# Fitting a minibinder to an arginine phosphatase

How does a binder cover exposed hydrophobic side chains when charged groups lie all around them? That is the problem at this site on the low molecular weight protein arginine phosphatase from Sporosarcina.

Target sequence: MNICFICTGNTCRSPLAEGILKSKQLEGVSVRSAGLYATDGVLISNHSRYLLEKHGMPVTPTSRRFKDRDLAWADLILTMTVAHRDMLRIAVPNESNKILTLKEYVGAAEYDVQDPYGGNPEVYQQTFEELSDQIDVLARKLMGEQK

Starting minibinder, 94 residues: GLRDEFRRQMRRARRFLRRTFDDEEQRDQGLEMFEFFLRRAMRQFRDDDDDDDDDDDDDDEDDEDGLDDEDAEELFERLFNNFPRFMREIRRRQ

This is the structural model for those sequences.
Amino acid sequence: MNICFICTGNTCRSPLAEGILKSKQLEGVSVRSAGLYATDGVLISNHSRYLLEKHGMPVTPTSRRFKDRDLAWADLILTMTVAHRDMLRIAVPNESNKILTLKEYVGAAEYDVQDPYGGNPEVYQQTFEELSDQIDVLARKLMGEQK
Amino acid sequence: GLRDEFRRQMRRARRFLRRTFDDEEQRDQGLEMFEFFLRRAMRQFRDDDDDDDDDDDDDDEDDEDGLDDEDAEELFERLFNNFPRFMREIRRRQ
């Protein structure tokens, strides 16, 4: 199962989500991330890299722009916000069923993961903890026999 | 038609970007992003239908589209309503 996390720049939120899910080493699950407004090869936020390294999680060190090949590769596209989801769904309506926010997919009451950009380390820590909680649920959903 | 609507939407995006960003590189990147999504959205109205392969240029007249109706206009308005929200987030990062 191929999962692509999406945020705006692929430097703050979606690299965290990618590393967290990769660290669970789920069989049959491949993970990547990209950004809708991103430049290939830009270093991810130092705060995001620090949090992943501190927890011994995999780090993809540079950003990537979302491309048609990512759309084709992904079985599931999990966005950080509703705005990301809606932009993608509008552009590719025939594939809308595989494009959801992360928090929507796991049944959370609110669908957006707040952007920590410009925040201090505590804001990034809060984002990391939220993503960790949501991705724990995601991992159970992926491994629980849902098909 | 769809070509005129594409140009119109690109002009709207360009005007928004000029009002929102002073940096030309950021404006160009934002416009490239918008174009990527706009072109894919427009494929829904151009490609399908039954494509006989044989004729293509003869019947098509630019500019007349009303055939795509409310669906196309609604889609472009939804795309354009989402685009500024993204770009304001990006501006905050600058």

Binder helices 2 and 3 face target L36, Y37, M87, I90 and A91, with the charged target residues D68 and D115 also at the interface. All structures and outcomes here are computed, not measured. Each step swaps binder residues in the parent, the best design so far. Target residues are always labelled as such.

## D53→E

Q: What does D53→E do to the predicted strength of the complex?

A: Nothing notable. Neither acid makes lasting contact with the target from this loop position.

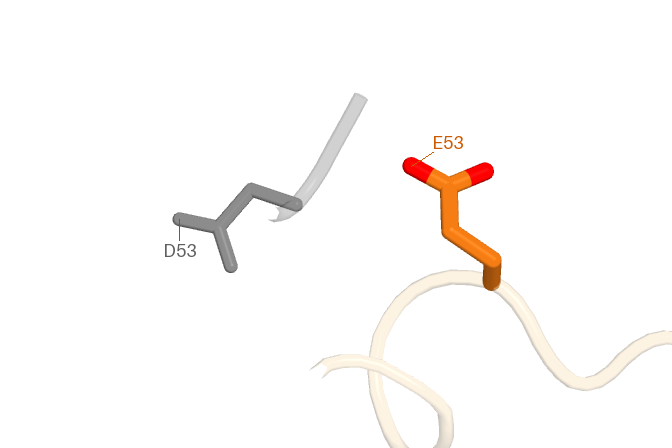
D53→E, with the old binder overlaid on the new pose, old side chain gray and new orange; target residues, otherwise blue, are too distant to appear. These views use one predicted model apiece and draw its polar contacts as dashes; the text goes by what most predictions agree on, which may be fewer bonds.

## Q29→H

Q: Is Q29→H predicted to improve on the parent?

A: No, they are roughly equal. On helix 2, histidine keeps glutamine's contact with target Y37, reaches target T39 and hydrogen-bonds to the backbone of target A38, without evident benefit.

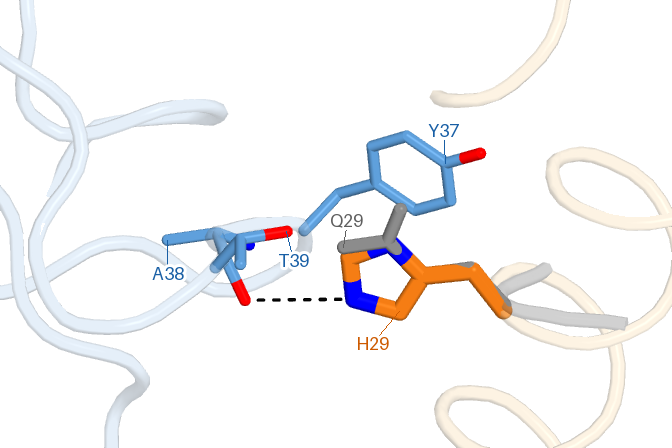
Q29→H beside target Y37, A38 and T39.

## F37→L and I90→V

Q: Do F37→L and I90→V hurt or help modelled binding?

A: Neither. Leucine keeps target M87 and A91 but loses target L36 and L88. On helix 3, valine keeps target Y37 but loses target T8. Smaller hydrophobic residues seem adequate here.

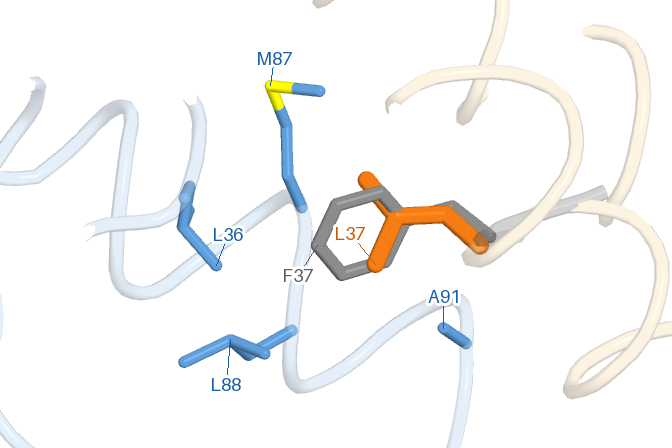
F37→L beside target L36, M87, L88 and A91.

## Q94→R

Q: What does Q94→R do to expected affinity?

A: Very little. The terminal glutamine only grazes target Y117, and arginine finds no regular partner.

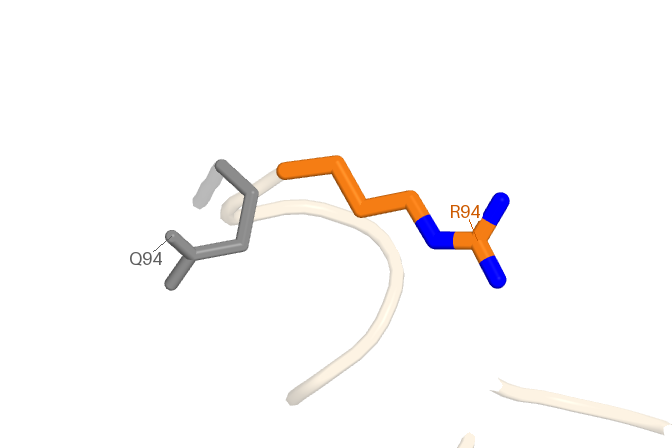
Q94→R, with no target residue near enough to show.

## A41→I and L79→Y

Q: Are A41→I and L79→Y a predicted improvement?

A: No, about level. Isoleucine rests against target I90 and A91, which alanine only brushes, while tyrosine keeps target M87 but loses target I90. Gains and losses may cancel.

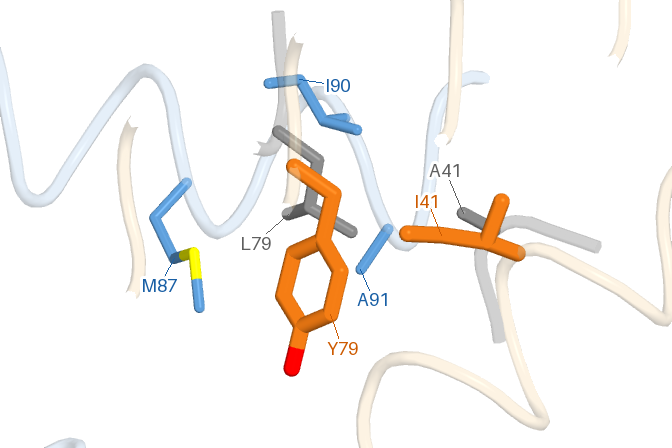
L79→Y and A41→I beside target M87, I90 and A91.

## Q29→T

Q: Does Q29→T hurt or help predicted binding?

A: Neither. The shorter threonine still lies against target Y37, as glutamine does.

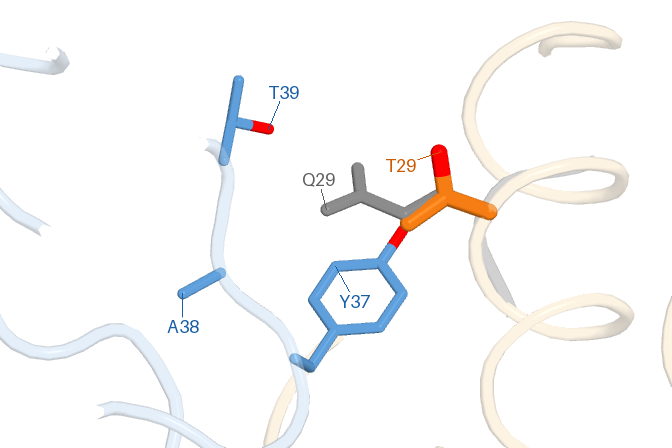
Q29→T beside target Y37, A38 and T39.

## L75→W and F83→K

Q: What do L75→W and F83→K do to the complex's computed strength?

A: They weaken it greatly. In the parent's helix 3, L75 meets target I90 and F83 skims target M87. The variant cannot be placed reliably, so its contacts cannot tell us whether added bulk or charge is responsible.

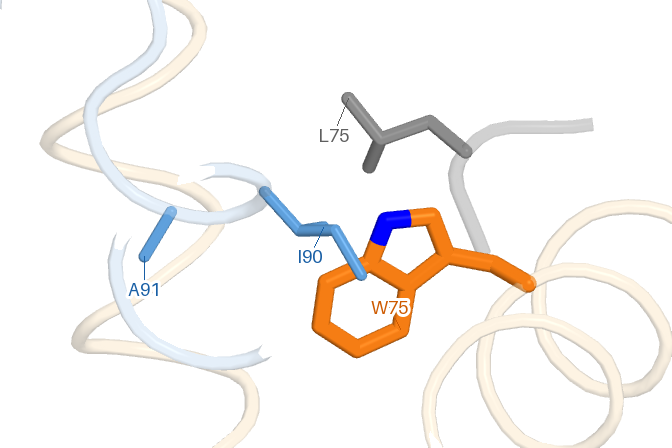
L75→W, overlaid on the parent's pose, beside target I90 and A91.

## A41→H and F83→I

Q: Are A41→H and F83→I expected to beat the parent?

A: No, they fall far behind. Both original residues touch the target only lightly, yet no dependable binding arrangement emerges. Replacing F83 is common to both setbacks, though neither isolates it.

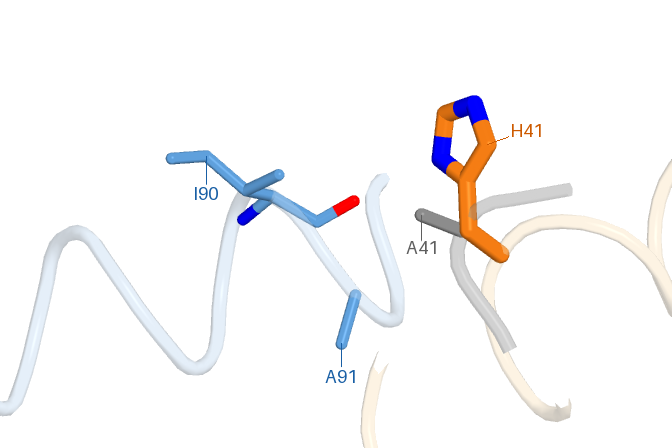
A41→H beside target I90 and A91.

## F83→G

Q: Does F83→G alone hurt or help modelled binding?

A: It hurts badly, again leaving the binder's placement uncertain. Losing a glancing contact with target M87 hardly explains this. The ring may support the binder's own helices, and glycine also tends to destabilize a helix.

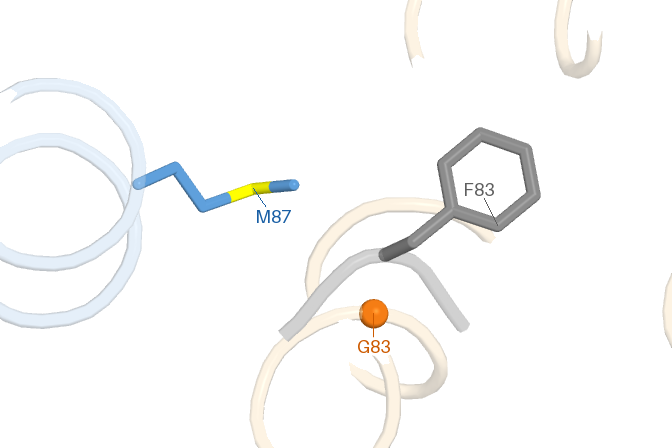
F83→G beside target M87.

## R40→L

Q: What does R40→L do to predicted binding?

A: It strengthens it greatly, and this becomes the parent. On helix 2, arginine contacts target A91 and forms a salt bridge with target D68. Leucine gives up the bridge and settles against target A91 and V92, while binder A41 and L79 replace F37 against target A91. Burying nonpolar surface plausibly pays better here than pairing charges that must shed water.

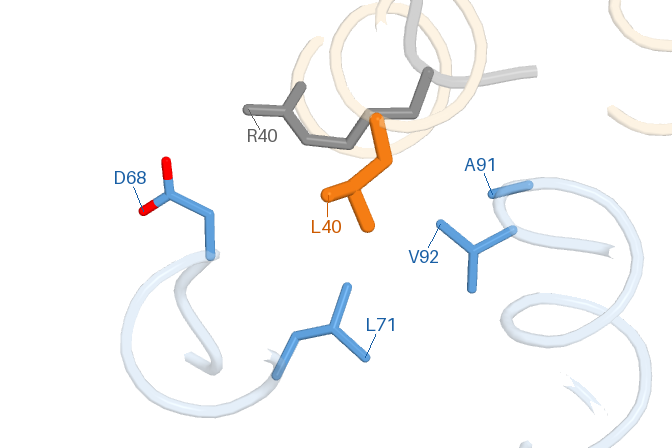
R40→L beside target D68, L71, A91 and V92.

## L79→H and F83→W

Q: Are L79→H and F83→W predicted to improve on this parent?

A: No, they are a large setback. Leucine covers target M87, I90 and A91, whereas histidine only skims target M87 and I90. Tryptophan does engage target M87 more fully. Polarity at 79 or crowding at 83 could be responsible.

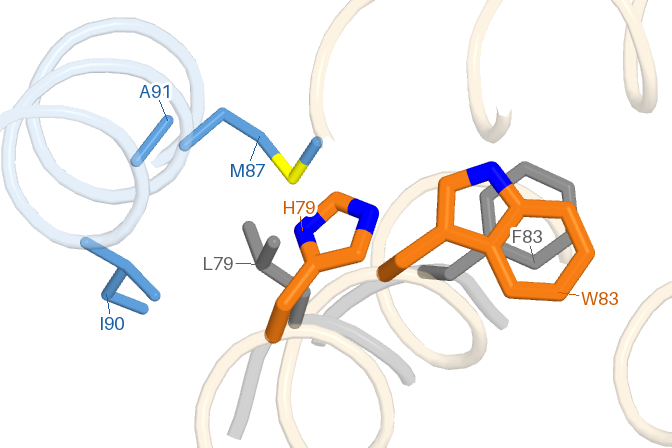
L79→H and F83→W beside target M87, I90 and A91.

## Q29→R and L75→R

Q: Do Q29→R and L75→R hurt or help expected binding?

A: They help, and both are carried forward. R29 retains contact with target Y37 and a hydrogen bond to target T39, but drops one to target A38's backbone. R75 extends beyond target I90 to target A91 and P93, perhaps using its long hydrocarbon stem. Neither swap can take sole credit.

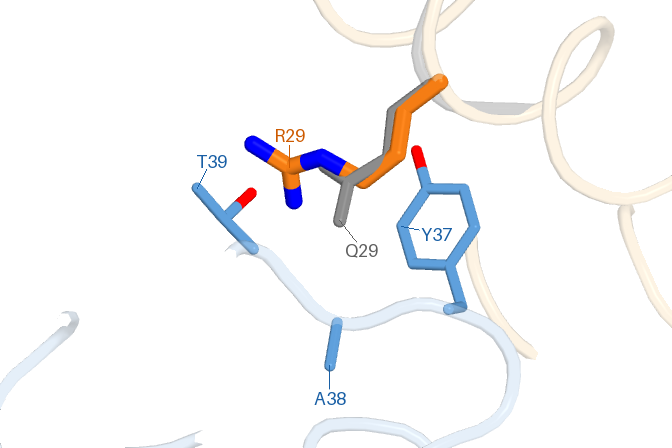
Q29→R beside target Y37, A38 and T39.

## F36→Y and R93→H

Q: What do F36→Y and R93→H do to computed affinity?

A: Nothing notable. Tyrosine keeps the ring against target F66 and K67 and adds hydrogen bonds to target D68. Histidine stays against target Y117 but exchanges a salt bridge to target D115 for a hydrogen bond.

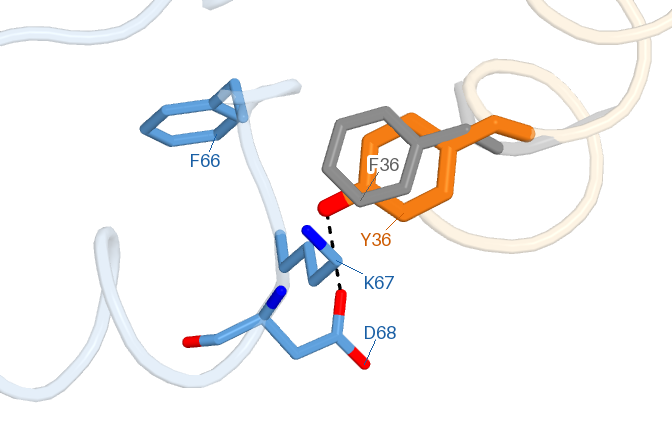
F36→Y beside target F66, K67 and D68.

## F36→Y and R75→Y

Q: Is F36→Y with R75→Y a predicted improvement?

A: No, it loses ground. Y36 again hydrogen-bonds to target D68, while Y75 keeps target I90 and P93 but loses target A91. Suspicion falls on position 75, although the previous step loses that same contact without penalty.

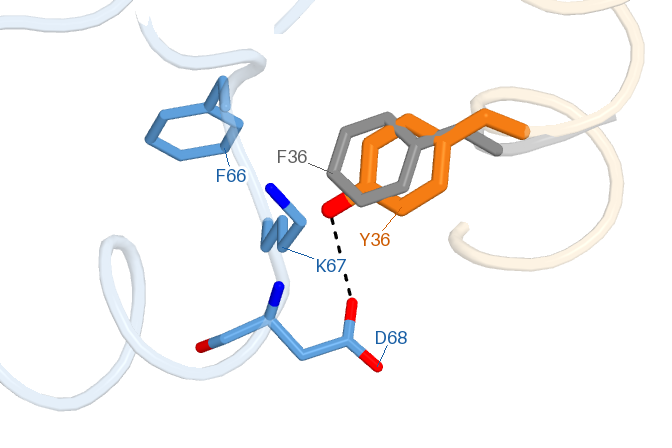
F36→Y with target F66, K67 and D68.

## E32→D and F37→L

Q: Do E32→D and F37→L hurt or help modelled binding?

A: Neither. The shorter acid loses its salt bridge with target R65. Leucine keeps target M87 and trades target L36 and L88 for target A91. The bridge appears dispensable.

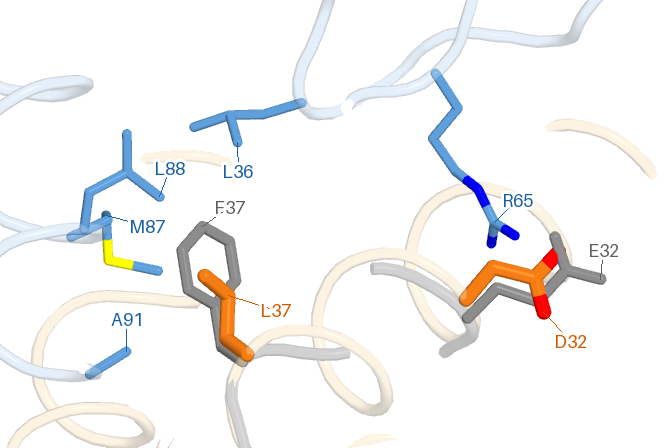
F37→L and E32→D beside target L36, R65, M87, L88 and A91.

## F37→I and M87→V

Q: What do F37→I and M87→V do to the complex's predicted strength?

A: They weaken it. Isoleucine holds target M87 but loses target L36 and L88, and valine lacks methionine's reach to target Y37. Both newcomers branch near the backbone, which may also suit helices poorly.

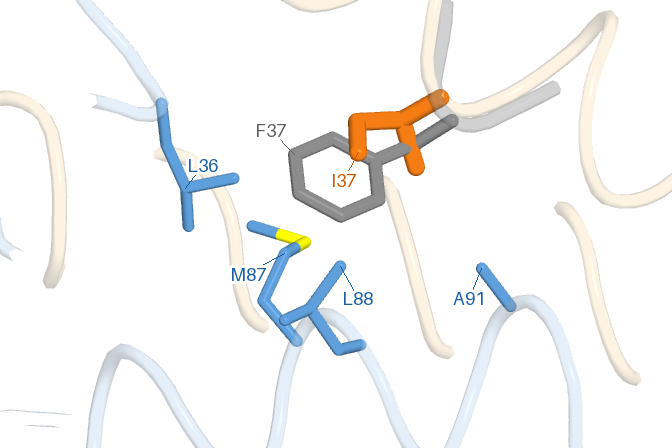
F37→I beside target L36, M87, L88 and A91.

## R29→Y and F86→Q

Q: Are R29→Y and F86→Q expected to improve on the parent?

A: No, they fare far worse. Y29 preserves contacts with target Y37 and T39. Q86 hydrogen-bonds to target A83's backbone but loses phenylalanine's contact with target H84, and binder M87 leaves target Y37. Since position 29 tolerates other swaps, losing F86 is the likelier cause.

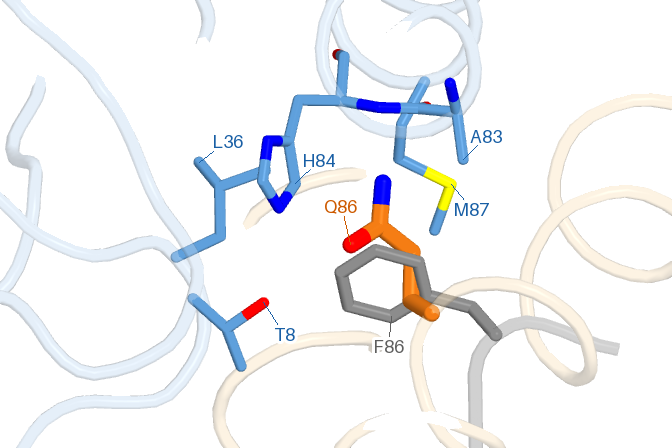
F86→Q beside target T8, L36, A83, H84 and M87.

## Q44→D and N82→L

Q: Do Q44→D and N82→L hurt or help predicted binding?

A: They help, and both are kept. Aspartate largely withdraws from target N94. On helix 3, asparagine only brushes target M87 and I90, whereas leucine lies against both and against target D86. Better hydrophobic coverage is a plausible reason, though neither swap is tested alone.

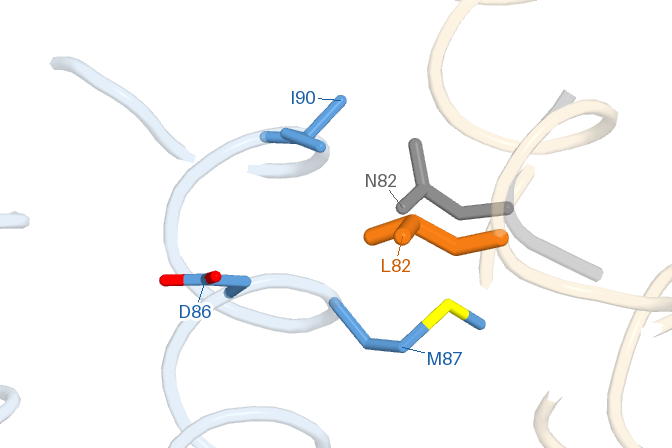
N82→L beside target D86, M87 and I90.

## What this target wants

The best design carries Q29→R, R40→L, Q44→D, L75→R and N82→L. It is predicted to bind far better than the start, with a confidently modelled interface.

Final sequence: GLRDEFRRQMRRARRFLRRTFDDEEQRDRGLEMFEFFLRLAMRDFRDDDDDDDDDDDDDDEDDEDGLDDEDAEERFERLFNLFPRFMREIRRRQ

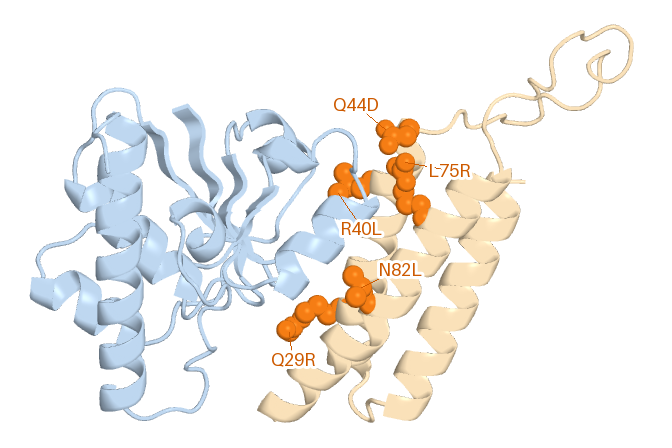
The final complex, target pale blue and binder pale orange, with side chains that differ from the start as orange spheres.

The predictions favor hydrophobic coverage of target M87, I90, A91 and V92, supplied by binder F37, L40, L79 and L82, with the clearest evidence for L40. Long-reaching R75 borders this patch. Binder M33, M87 and I90 cover target Y37, F86 meets target H84, and F36 lies along target F66 to D68.

Position 29 accepts varied polar residues, and position 37 tolerates leucine. Extra hydrogen bonds do not reliably improve predicted binding. The predictions favor keeping F83 despite its slight target contact and, on the evidence of paired swaps, avoiding polar residues at binder positions 79 and 86 and the combination of isoleucine at 37 with valine at 87.